The site on lactoylglutathione lyase poses a problem of mixed chemistry. Its strands expose leucine and phenylalanine side chains, a neighbouring helix offers proline and alanine, and acidic loops border both. A binder has to cover the nonpolar surface while accommodating charged groups that are costly to strip of water.

Target sequence: MTRPAGTESFALNQTMLRIRDPKPSLAFYQDVLGMTLLQKLDFEEMRFSLYFLAYLAEGESIPDDPAERAHFIFDRETTLELTHNWGTESDPDFKGYHDGNADPRGFGHIGISVADVGEACARFESLGVSFKKRPQDGKMKDIAFITDPDGYWIEILSAAGMKDSLPPR

Starting binder, an 82-residue helical minibinder: MKKLTRAEAIALLEYLAEKVAEAYEAGGTDGFSDEEKEEIDRQLEEAKAALYRLVRENPGDPDLAEKYLKILVLISIWKALR

Folding the sequences together gives this model.
């Protein structure tokens, strides 16, 4: 299979989420979901910060050379970009960012593939993670939905669980 | 290509961050003349080249590394607004 001409180098590099407060969000994505912070960039004049996170392979390390690091961040599939507009974390009148699963409907969720949904969800329960949908008794052990600190939905899935739902060969 | 000192490159980066911020707050570059936009285009490339050189001359300097990554993002923001 070949791509249309001119798209040979395309990669899905990033998904951007606006976050209210980087402290709980970074803890969630790093400590609960196991991502690594690749780079934080502060733009004082525009009053926001960017946080680039990704899953790193075993033994993979962030390059010290910034040109190599730029490629490491911007050529890969894939990164999560968290955008923090300064002040939203301390503004009592800030209503939060819109979750596209409420009206008006829009962007739904990101998906995180795991080896075993049951084991992942047991870990999430023990860490106090919020669920939209748990694997049910005697039912769909193949997906769950959790939420991050901003209420964005995250689908938890495994290829093995999805295969069990497919029709027989 | 003119060889900016470290202090000159940082000052240029800071100046450009302010210009990009003006466009960002306005939602576009309509507040800039065509001459200003072209000059900012050139200055962004000049800052990028200077910071790249300084990073190569000062390996392991985390401040310069961060500034280089910042100019790359500033260029992207400016192009999206222009």
């Amino acid at each position: 299979m070949t791509r249309p001409a001119g798209t040979e180098s395309f990669a899905l590099n990033q998904t951007m989420l606006r976050i209210r407060d980087p402290k709980p969000s970074l803890a969630f994505y790093q400590d609960v979901l196991g991502m690594t912070l690749l780079q934080k960039l502060d733009f004082e004049e525009m009053r926001f910060s960017l946080y680039f996170l990704a899953y790193l392979a075993e033994g993979e390390s962030i390059p010290d050379d910034p040109a190599e690091r730029a490629h490491f961040i911007f050529d890969r599939e894939t990164t999560l970009e968290l955008t923090h507009n300064w002040g939203t974390e301390s503004d009592p009148d800030f209503k939060g960012y819109h979750d596209g699963n409420a009206d008006p409907r829009g962007f739904g969720h990101i998906g995180i593939s795991v080896a075993d949904v049951g084991e992942a969800c047991a870990r999430f329960e023990s860490l106090g993670v919020s669920f939209k949908k748990r694997p049910q008794d005697g039912k769909m052990k193949d997906i769950a939905f959790i939420t991050d600190p901003d209420g964005y939905w995250i689908e938890i899935l495994s290829a093995a669980g999805m295969k069990d739902s497919l029709p027989p060969r | 290509m003119k060889k900016l000192t470290r202090a000159e490159a940082i000052a240029l980066l800071e100046y450009l961050a302010e210009k990009v911020a003006e466009a960002y707050e306005a939602g576009g570059t309509d507040g800039f003349s065509d001459e200003e936009k072209e000059e900012i285009d050139r200055q962004l490339e000049e800052a990028k080249a200077a910071l790249y050189r300084l990073v190569r001359e000062n390996p392991g300097d985390p401040d310069l590394a961060e500034k280089y990554l910042k100019i790359l993002v500033l260029i992207s923001i400016w192009k999206a607004l222009r």

Every structure and change in binding described here is computed, not measured.

At the start, binder helix 1 lies against target E45, M46 and F48, and helix 2 meets target P66 and A67. Helix 3 stretches from target P66 across L41 and F43 to M46. Each candidate is made from the running best, initially this starting design, and compared with it. Edits always refer to the binder.

## Candidate 1

V55K puts a charge where valine rests against target P66, and E66M replaces a glutamate that grazes target Q39 through D42. What happens to predicted binding is that it drops sharply. No reliable bound arrangement emerges, so there are no new contacts to inspect. Lysine may suit the proline surface poorly, but either edit could be responsible.

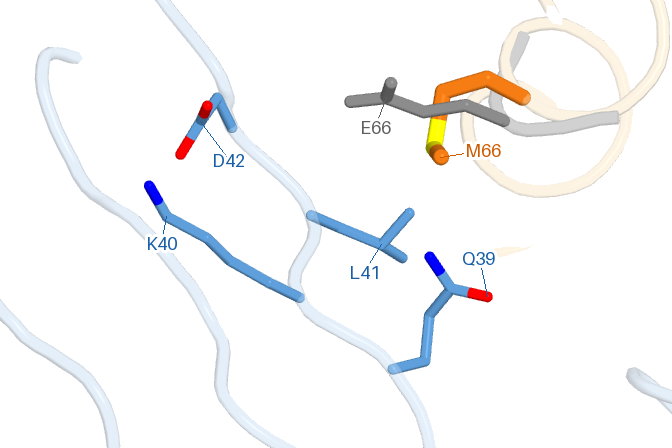
E66M is shown with the old side chain in gray, the new one in orange, and target Q39, K40, L41 and D42 in blue. These views use one predicted model apiece and draw its polar contacts as dashes; the text counts only contacts that most of the models share.

## Candidate 2

A17K changes an alanine touching target E45, E66G removes the peripheral glutamate, and L69D replaces a leucine nestled among target Q39, L41 and A70. I'd call this set a heavy loser for predicted binding. The binder cannot be placed with confidence. Burying aspartate is a plausible cause, although glycine can also destabilize a helix and lysine may crowd position 17.

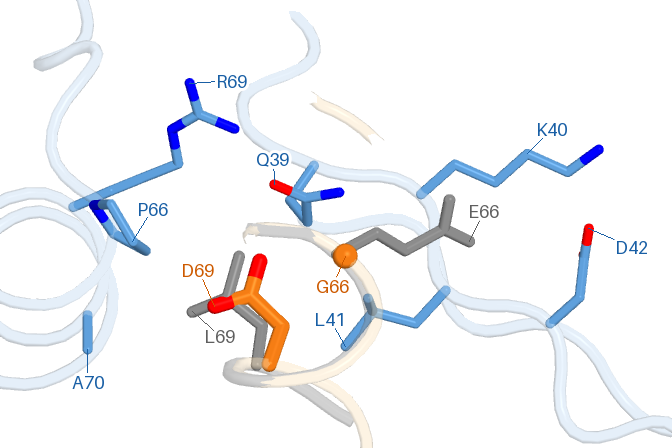
L69D and E66G are overlaid on the earlier pose near target Q39, L41 and A70.

## Candidate 3

V20M alters a contact with target M46, Y68M alters one with target P66, and L72W enlarges a residue that just reaches target A70. Together they weaken predicted binding. Binder M20 keeps its partner, but M68 only brushes the target helix, W72 finds no lasting contact, and Y52 leaves target A67. Poorer packing on that helix may explain the decline.

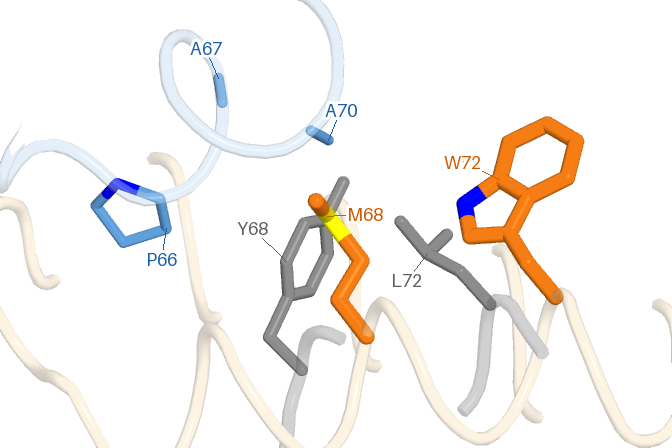
Y68M and L72W appear with target P66, A67 and A70.

## Candidate 4

E18T removes an acid that skims target E45, Y52R replaces a tyrosine lying on target A67, and R56H changes a residue with no stable partner. After these edits, the binder is predicted to bind tighter, and it becomes the running best.

Binder T18 still only skims the target, R52 and H56 make no persistent contact, and Y68 picks up target A67. These contacts explain little. Less repulsion from the acidic site is possible, but no single edit can take the credit.

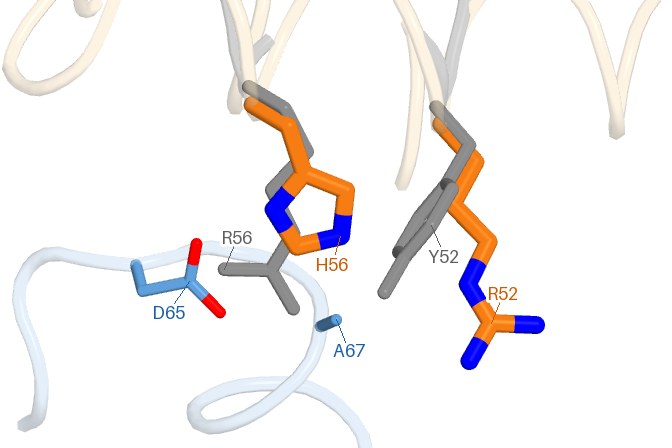
Y52R and R56H appear with target D65 and A67.

## Candidate 5

L69F puts a ring where leucine meets target Q39, L41 and A70. Adding it is expected to make binding weaker. The phenylalanine keeps those partners and also reaches target R69, I73 and F74, while binder R52 forms a salt bridge with target D65. Touching more residues need not mean fitting better: the rigid ring may be awkward in this space.

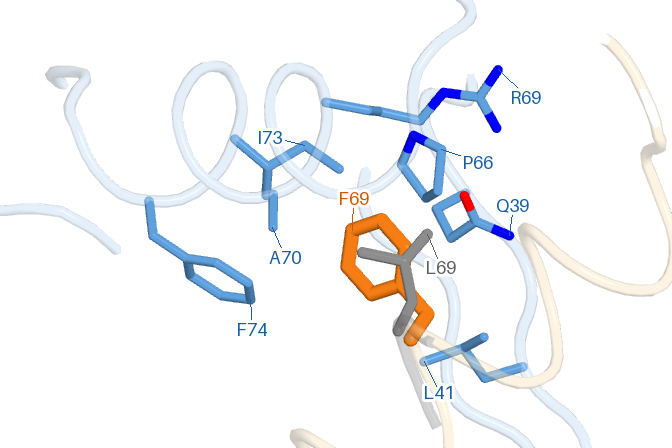
L69F is drawn among target Q39, L41, R69, A70, I73 and F74.

## Candidate 6

Y24H changes the ring covering target M46 and F48, Y68F removes a hydroxyl beside target P66 and A67, and L74F enlarges a leucine on target F43. Here's the takeaway: predicted binding deteriorates badly. Both phenylalanines retain the old contacts, and binder F74 adds target M46, but binder H24 loses target F48. That lost aromatic contact is a reasonable suspect, though it is not tested alone.

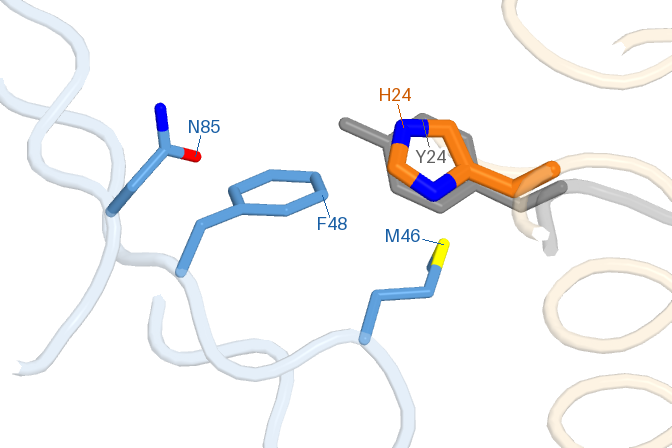
Y24H appears with target M46, F48 and N85.

## Candidate 7

V55M and A65I enlarge residues touching target P66, while L74M changes a contact with target F43. With these edits, computed binding goes down. Each new side chain keeps its partner, and binder I65 also reaches target R69, but binder Y68 comes off target P66 and A67. Extra bulk around the proline may displace the tyrosine.

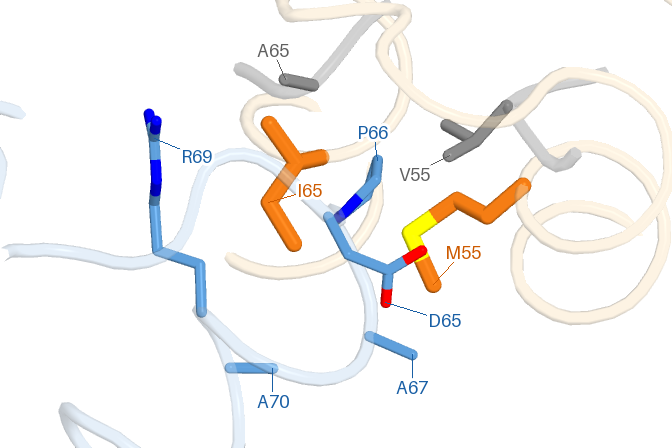
A65I and V55M are drawn near target D65, P66 and R69.

## Candidate 8

Y24F removes the hydroxyl from the ring on target M46 and F48. K70W replaces a lysine that lies along target L41 and F43, hydrogen-bonds to the target D42 backbone and forms a salt bridge with target E44. I'd call the pair a major loser in the prediction. No dependable complex results. Tryptophan cannot reproduce the lysine's charge pairing, which is the likelier problem, although Y24F may contribute.

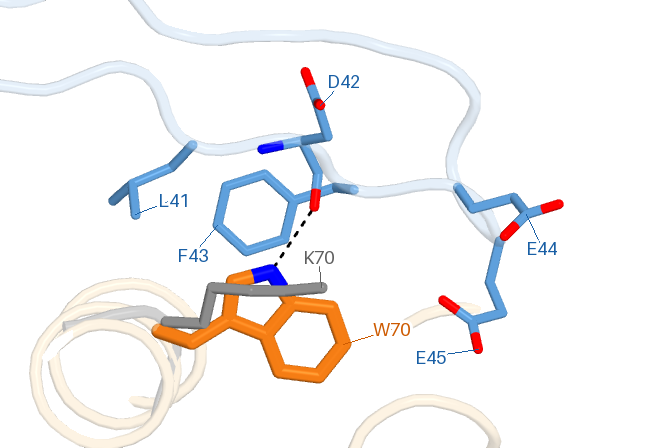
K70W appears with target L41 through E45.

## Candidate 9

L69M exchanges the leucine on target Q39, L41 and A70 for an unbranched side chain of similar size. The edit has essentially no effect on predicted binding, so leucine stays. Methionine holds the same partners and adds target P66, and binder R52 pairs with target D65. Its flexibility probably lets it settle where phenylalanine fits less easily.

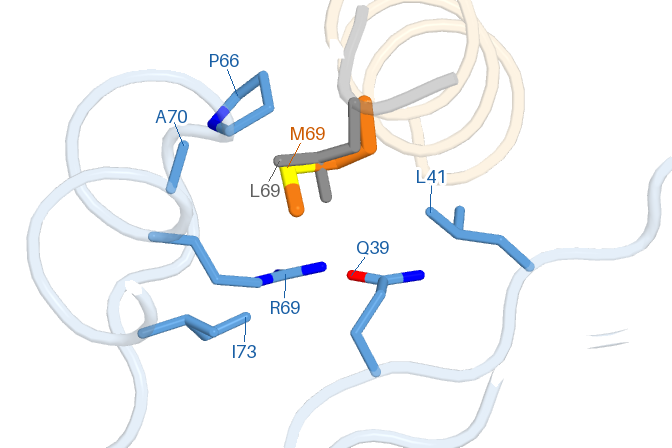
L69M is drawn among target Q39, L41, P66 and A70.

## Candidate 10

A21I enlarges an alanine that sits against target E45. After this edit, the binder is expected to bind more loosely. The isoleucine meets target M46 instead, while binder Y24 loses target F48 and binder I77 loses target M46. Binder E14 also comes close to the like-charged target E45. The branched side chain seems to disturb its neighbours more than a new hydrogen bond from binder E66 to the target D42 backbone can repay.

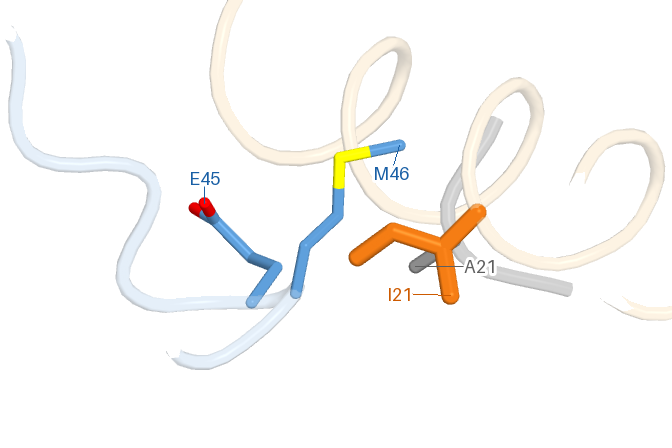
A21I appears with target E45 and M46.

## Candidate 11

A65E puts an acid where alanine touches target P66, K70S shortens the lysine that engages target L41 through E44, and V73F enlarges a valine on target F43. Adding all three should make modelled binding much weaker. The binder has no trustworthy placement. A buried charge, lost lysine interactions and crowding are all possible causes.

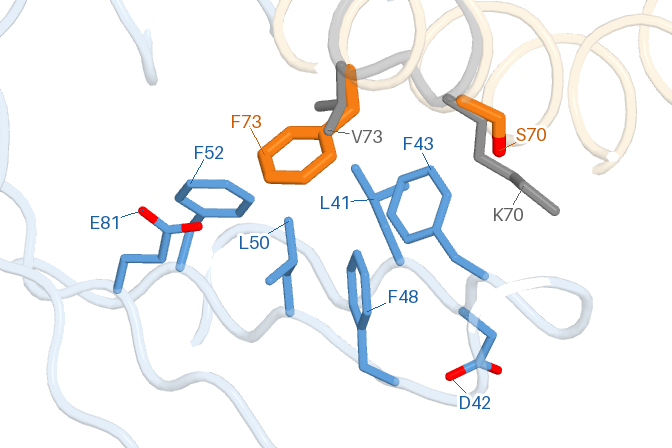
V73F and K70S are overlaid on the earlier pose near target L41, D42, F43 and L50.

## Candidate 12

V55A trims a contact with target P66, Y68A removes the ring on target P66 and A67, and V73I extends the valine on target F43. The takeaway is that predicted binding holds about steady, and the edits are not kept. Both alanines still touch target P66, and binder I73 adds target L50. Either each change is tolerated, or a gain offsets a loss.

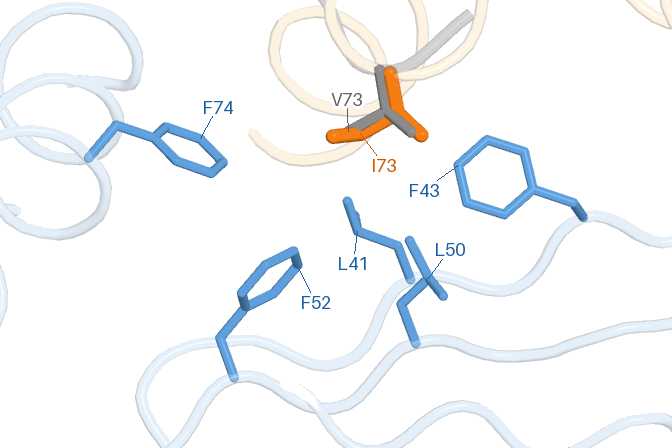
V73I is drawn near target L41, F43 and L50.

## Candidate 13

A17Y places a large ring where alanine meets target E45. What happens to predicted binding is that it falls steeply. The tyrosine hydrogen-bonds to the backbone of target F43, E44 and E45, which looks attractive locally. However, the binder shifts, and its Y68 leaves target P66 and A67. Position 17 probably lacks room for a ring in the original arrangement.

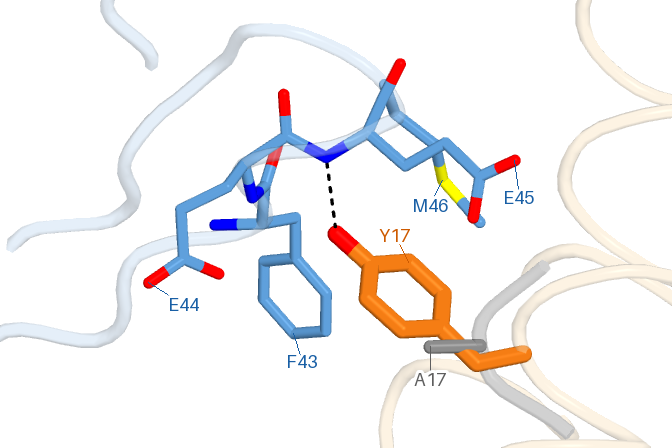
A17Y appears with target F43, E44, E45 and M46.

## Candidate 14

V55Y places a large ring where valine meets target P66. I'd call it a winner for predicted binding, and it joins the running best. The tyrosine lies against target D65 and P66 and hydrogen-bonds to the target D64 backbone. Binder R52 now pairs with target D65 and touches target A67. Tyrosine seems to suit this boundary, offering a ring to the proline and a hydroxyl to the loop.

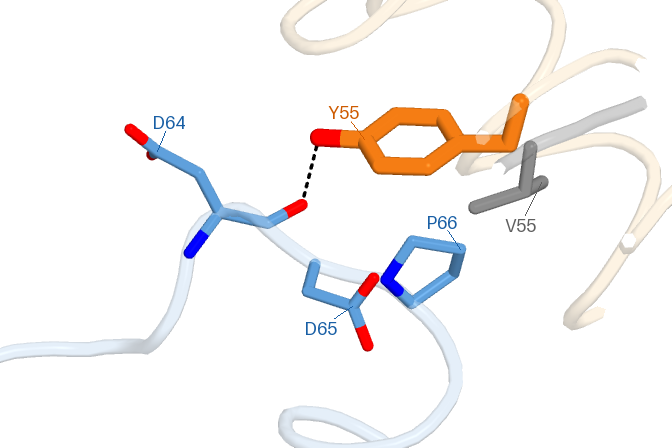
V55Y appears with target D64, D65 and P66.

## Candidate 15

E66N neutralizes the glutamate grazing target Q39, K40 and L41, and L69F replaces the leucine on target Q39, L41 and A70. The pair weakens computed binding. Binder N66 hydrogen-bonds to target Q39 and binder F69 again spreads onto target R69, I73 and F74, while binder R52 loses target A67. Since L69F also fares worse alone, the ring is the likelier cause.

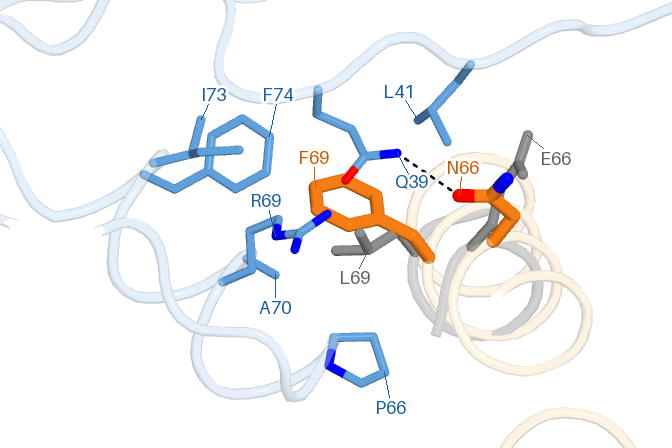
L69F and E66N are drawn near target Q39, L41, A70 and F74.

## Candidate 16

L69K brings a positive charge to the leucine's place among target Q39, L41 and A70. After it, the binder is predicted to bind far more loosely. No convincing bound structure remains. Because similarly flexible methionine is tolerated, the probable cost is burying the charged amine.

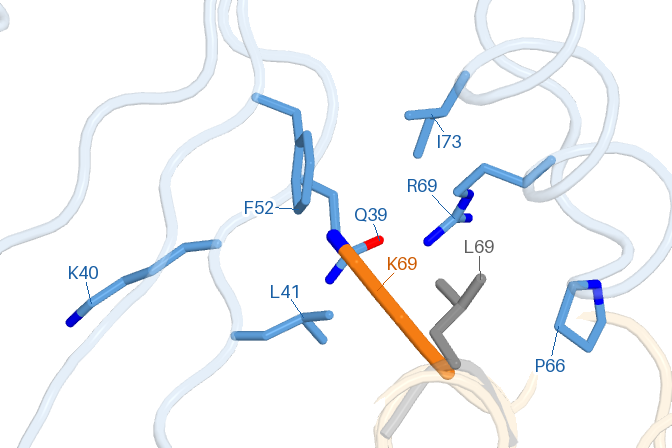
L69K is overlaid on the earlier pose near target Q39, L41, R69 and I73.

## Candidate 17

Y55A removes the tyrosine that covers target D65 and P66 and bonds to the target D64 backbone. This edit is expected to make binding weaker. Alanine retains only target P66, binder R52 loses its salt bridge, and binder Y68 leaves target A67. This supports the idea that tyrosine contributes something itself, beyond the removal of valine.

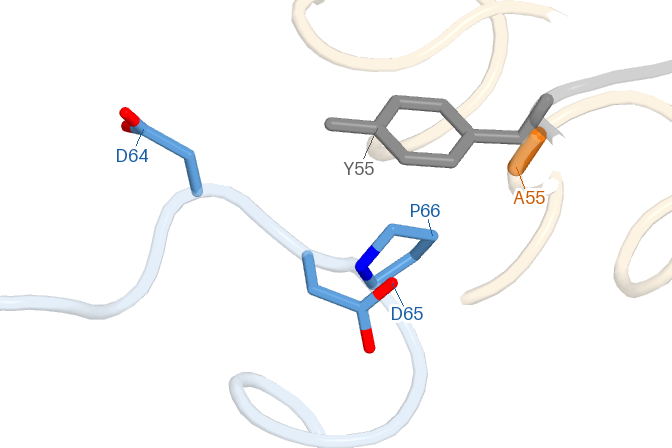
Y55A appears with target D64, D65 and P66.

## Candidate 18

L13F changes a helix 1 leucine with no regular target contact, and H56K replaces a histidine that just reaches target D65. Here's the takeaway: predicted binding improves, and both edits are kept. Neither new residue touches the target consistently, so contacts do not explain the gain. Better packing within the binder or longer-range attraction to the acidic loop might contribute.

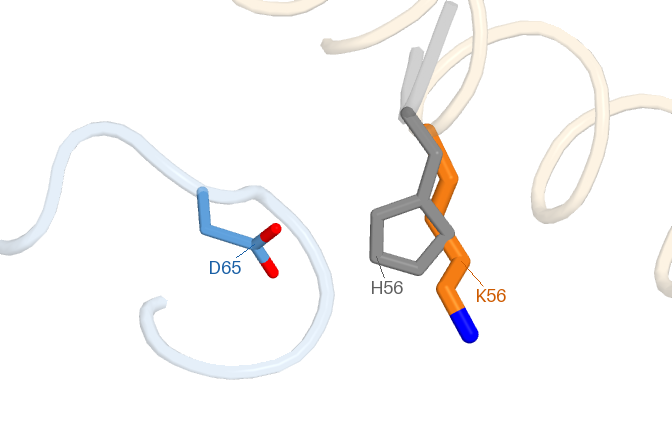
H56K appears with target D65.

## What the target wants

Candidate 18 is the best of the series. It carries L13F, E18T, Y52R, V55Y and R56K relative to the start, and is predicted to bind far better, with a confidently modelled interface.

Final sequence: MKKLTRAEAIALFEYLATKVAEAYEAGGTDGFSDEEKEEIDRQLEEAKAALRRLYKENPGDPDLAEKYLKILVLISIWKALR

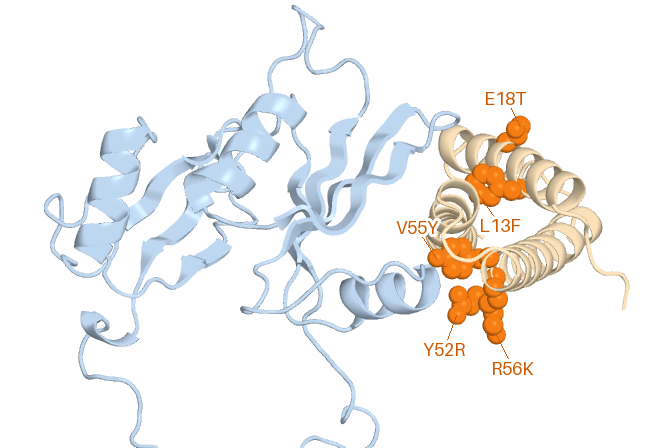
The whole final complex shows the target in pale blue and the binder in pale orange, with side chains that differ from the start as orange spheres.

The predictions favor a nonpolar centre on binder helix 3, with leucine or methionine at position 69 against target L41 and A70, and binder V73 and L74 on target F43. Binder K70 links this surface to target D42 and E44 and looks worth keeping, although it is only ever replaced alongside other edits.

On helix 1, they favor small alanines at 17 and 21 beside target E45, with binder Y24 reaching target F48 and joining binder V20 and I77 around target M46. On helix 2, tyrosine at 55 has the clearest support. It shares target P66 with binder A65 and Y68, though its backbone hydrogen bond does not persist in the final model. Binder R52 pairs with target D65, in keeping with a possible benefit from a less negative binder.

The predictions argue against charge or a phenylalanine ring at binder position 69, bulk at 17 or 21, and side chains that gain local contacts while displacing those around them.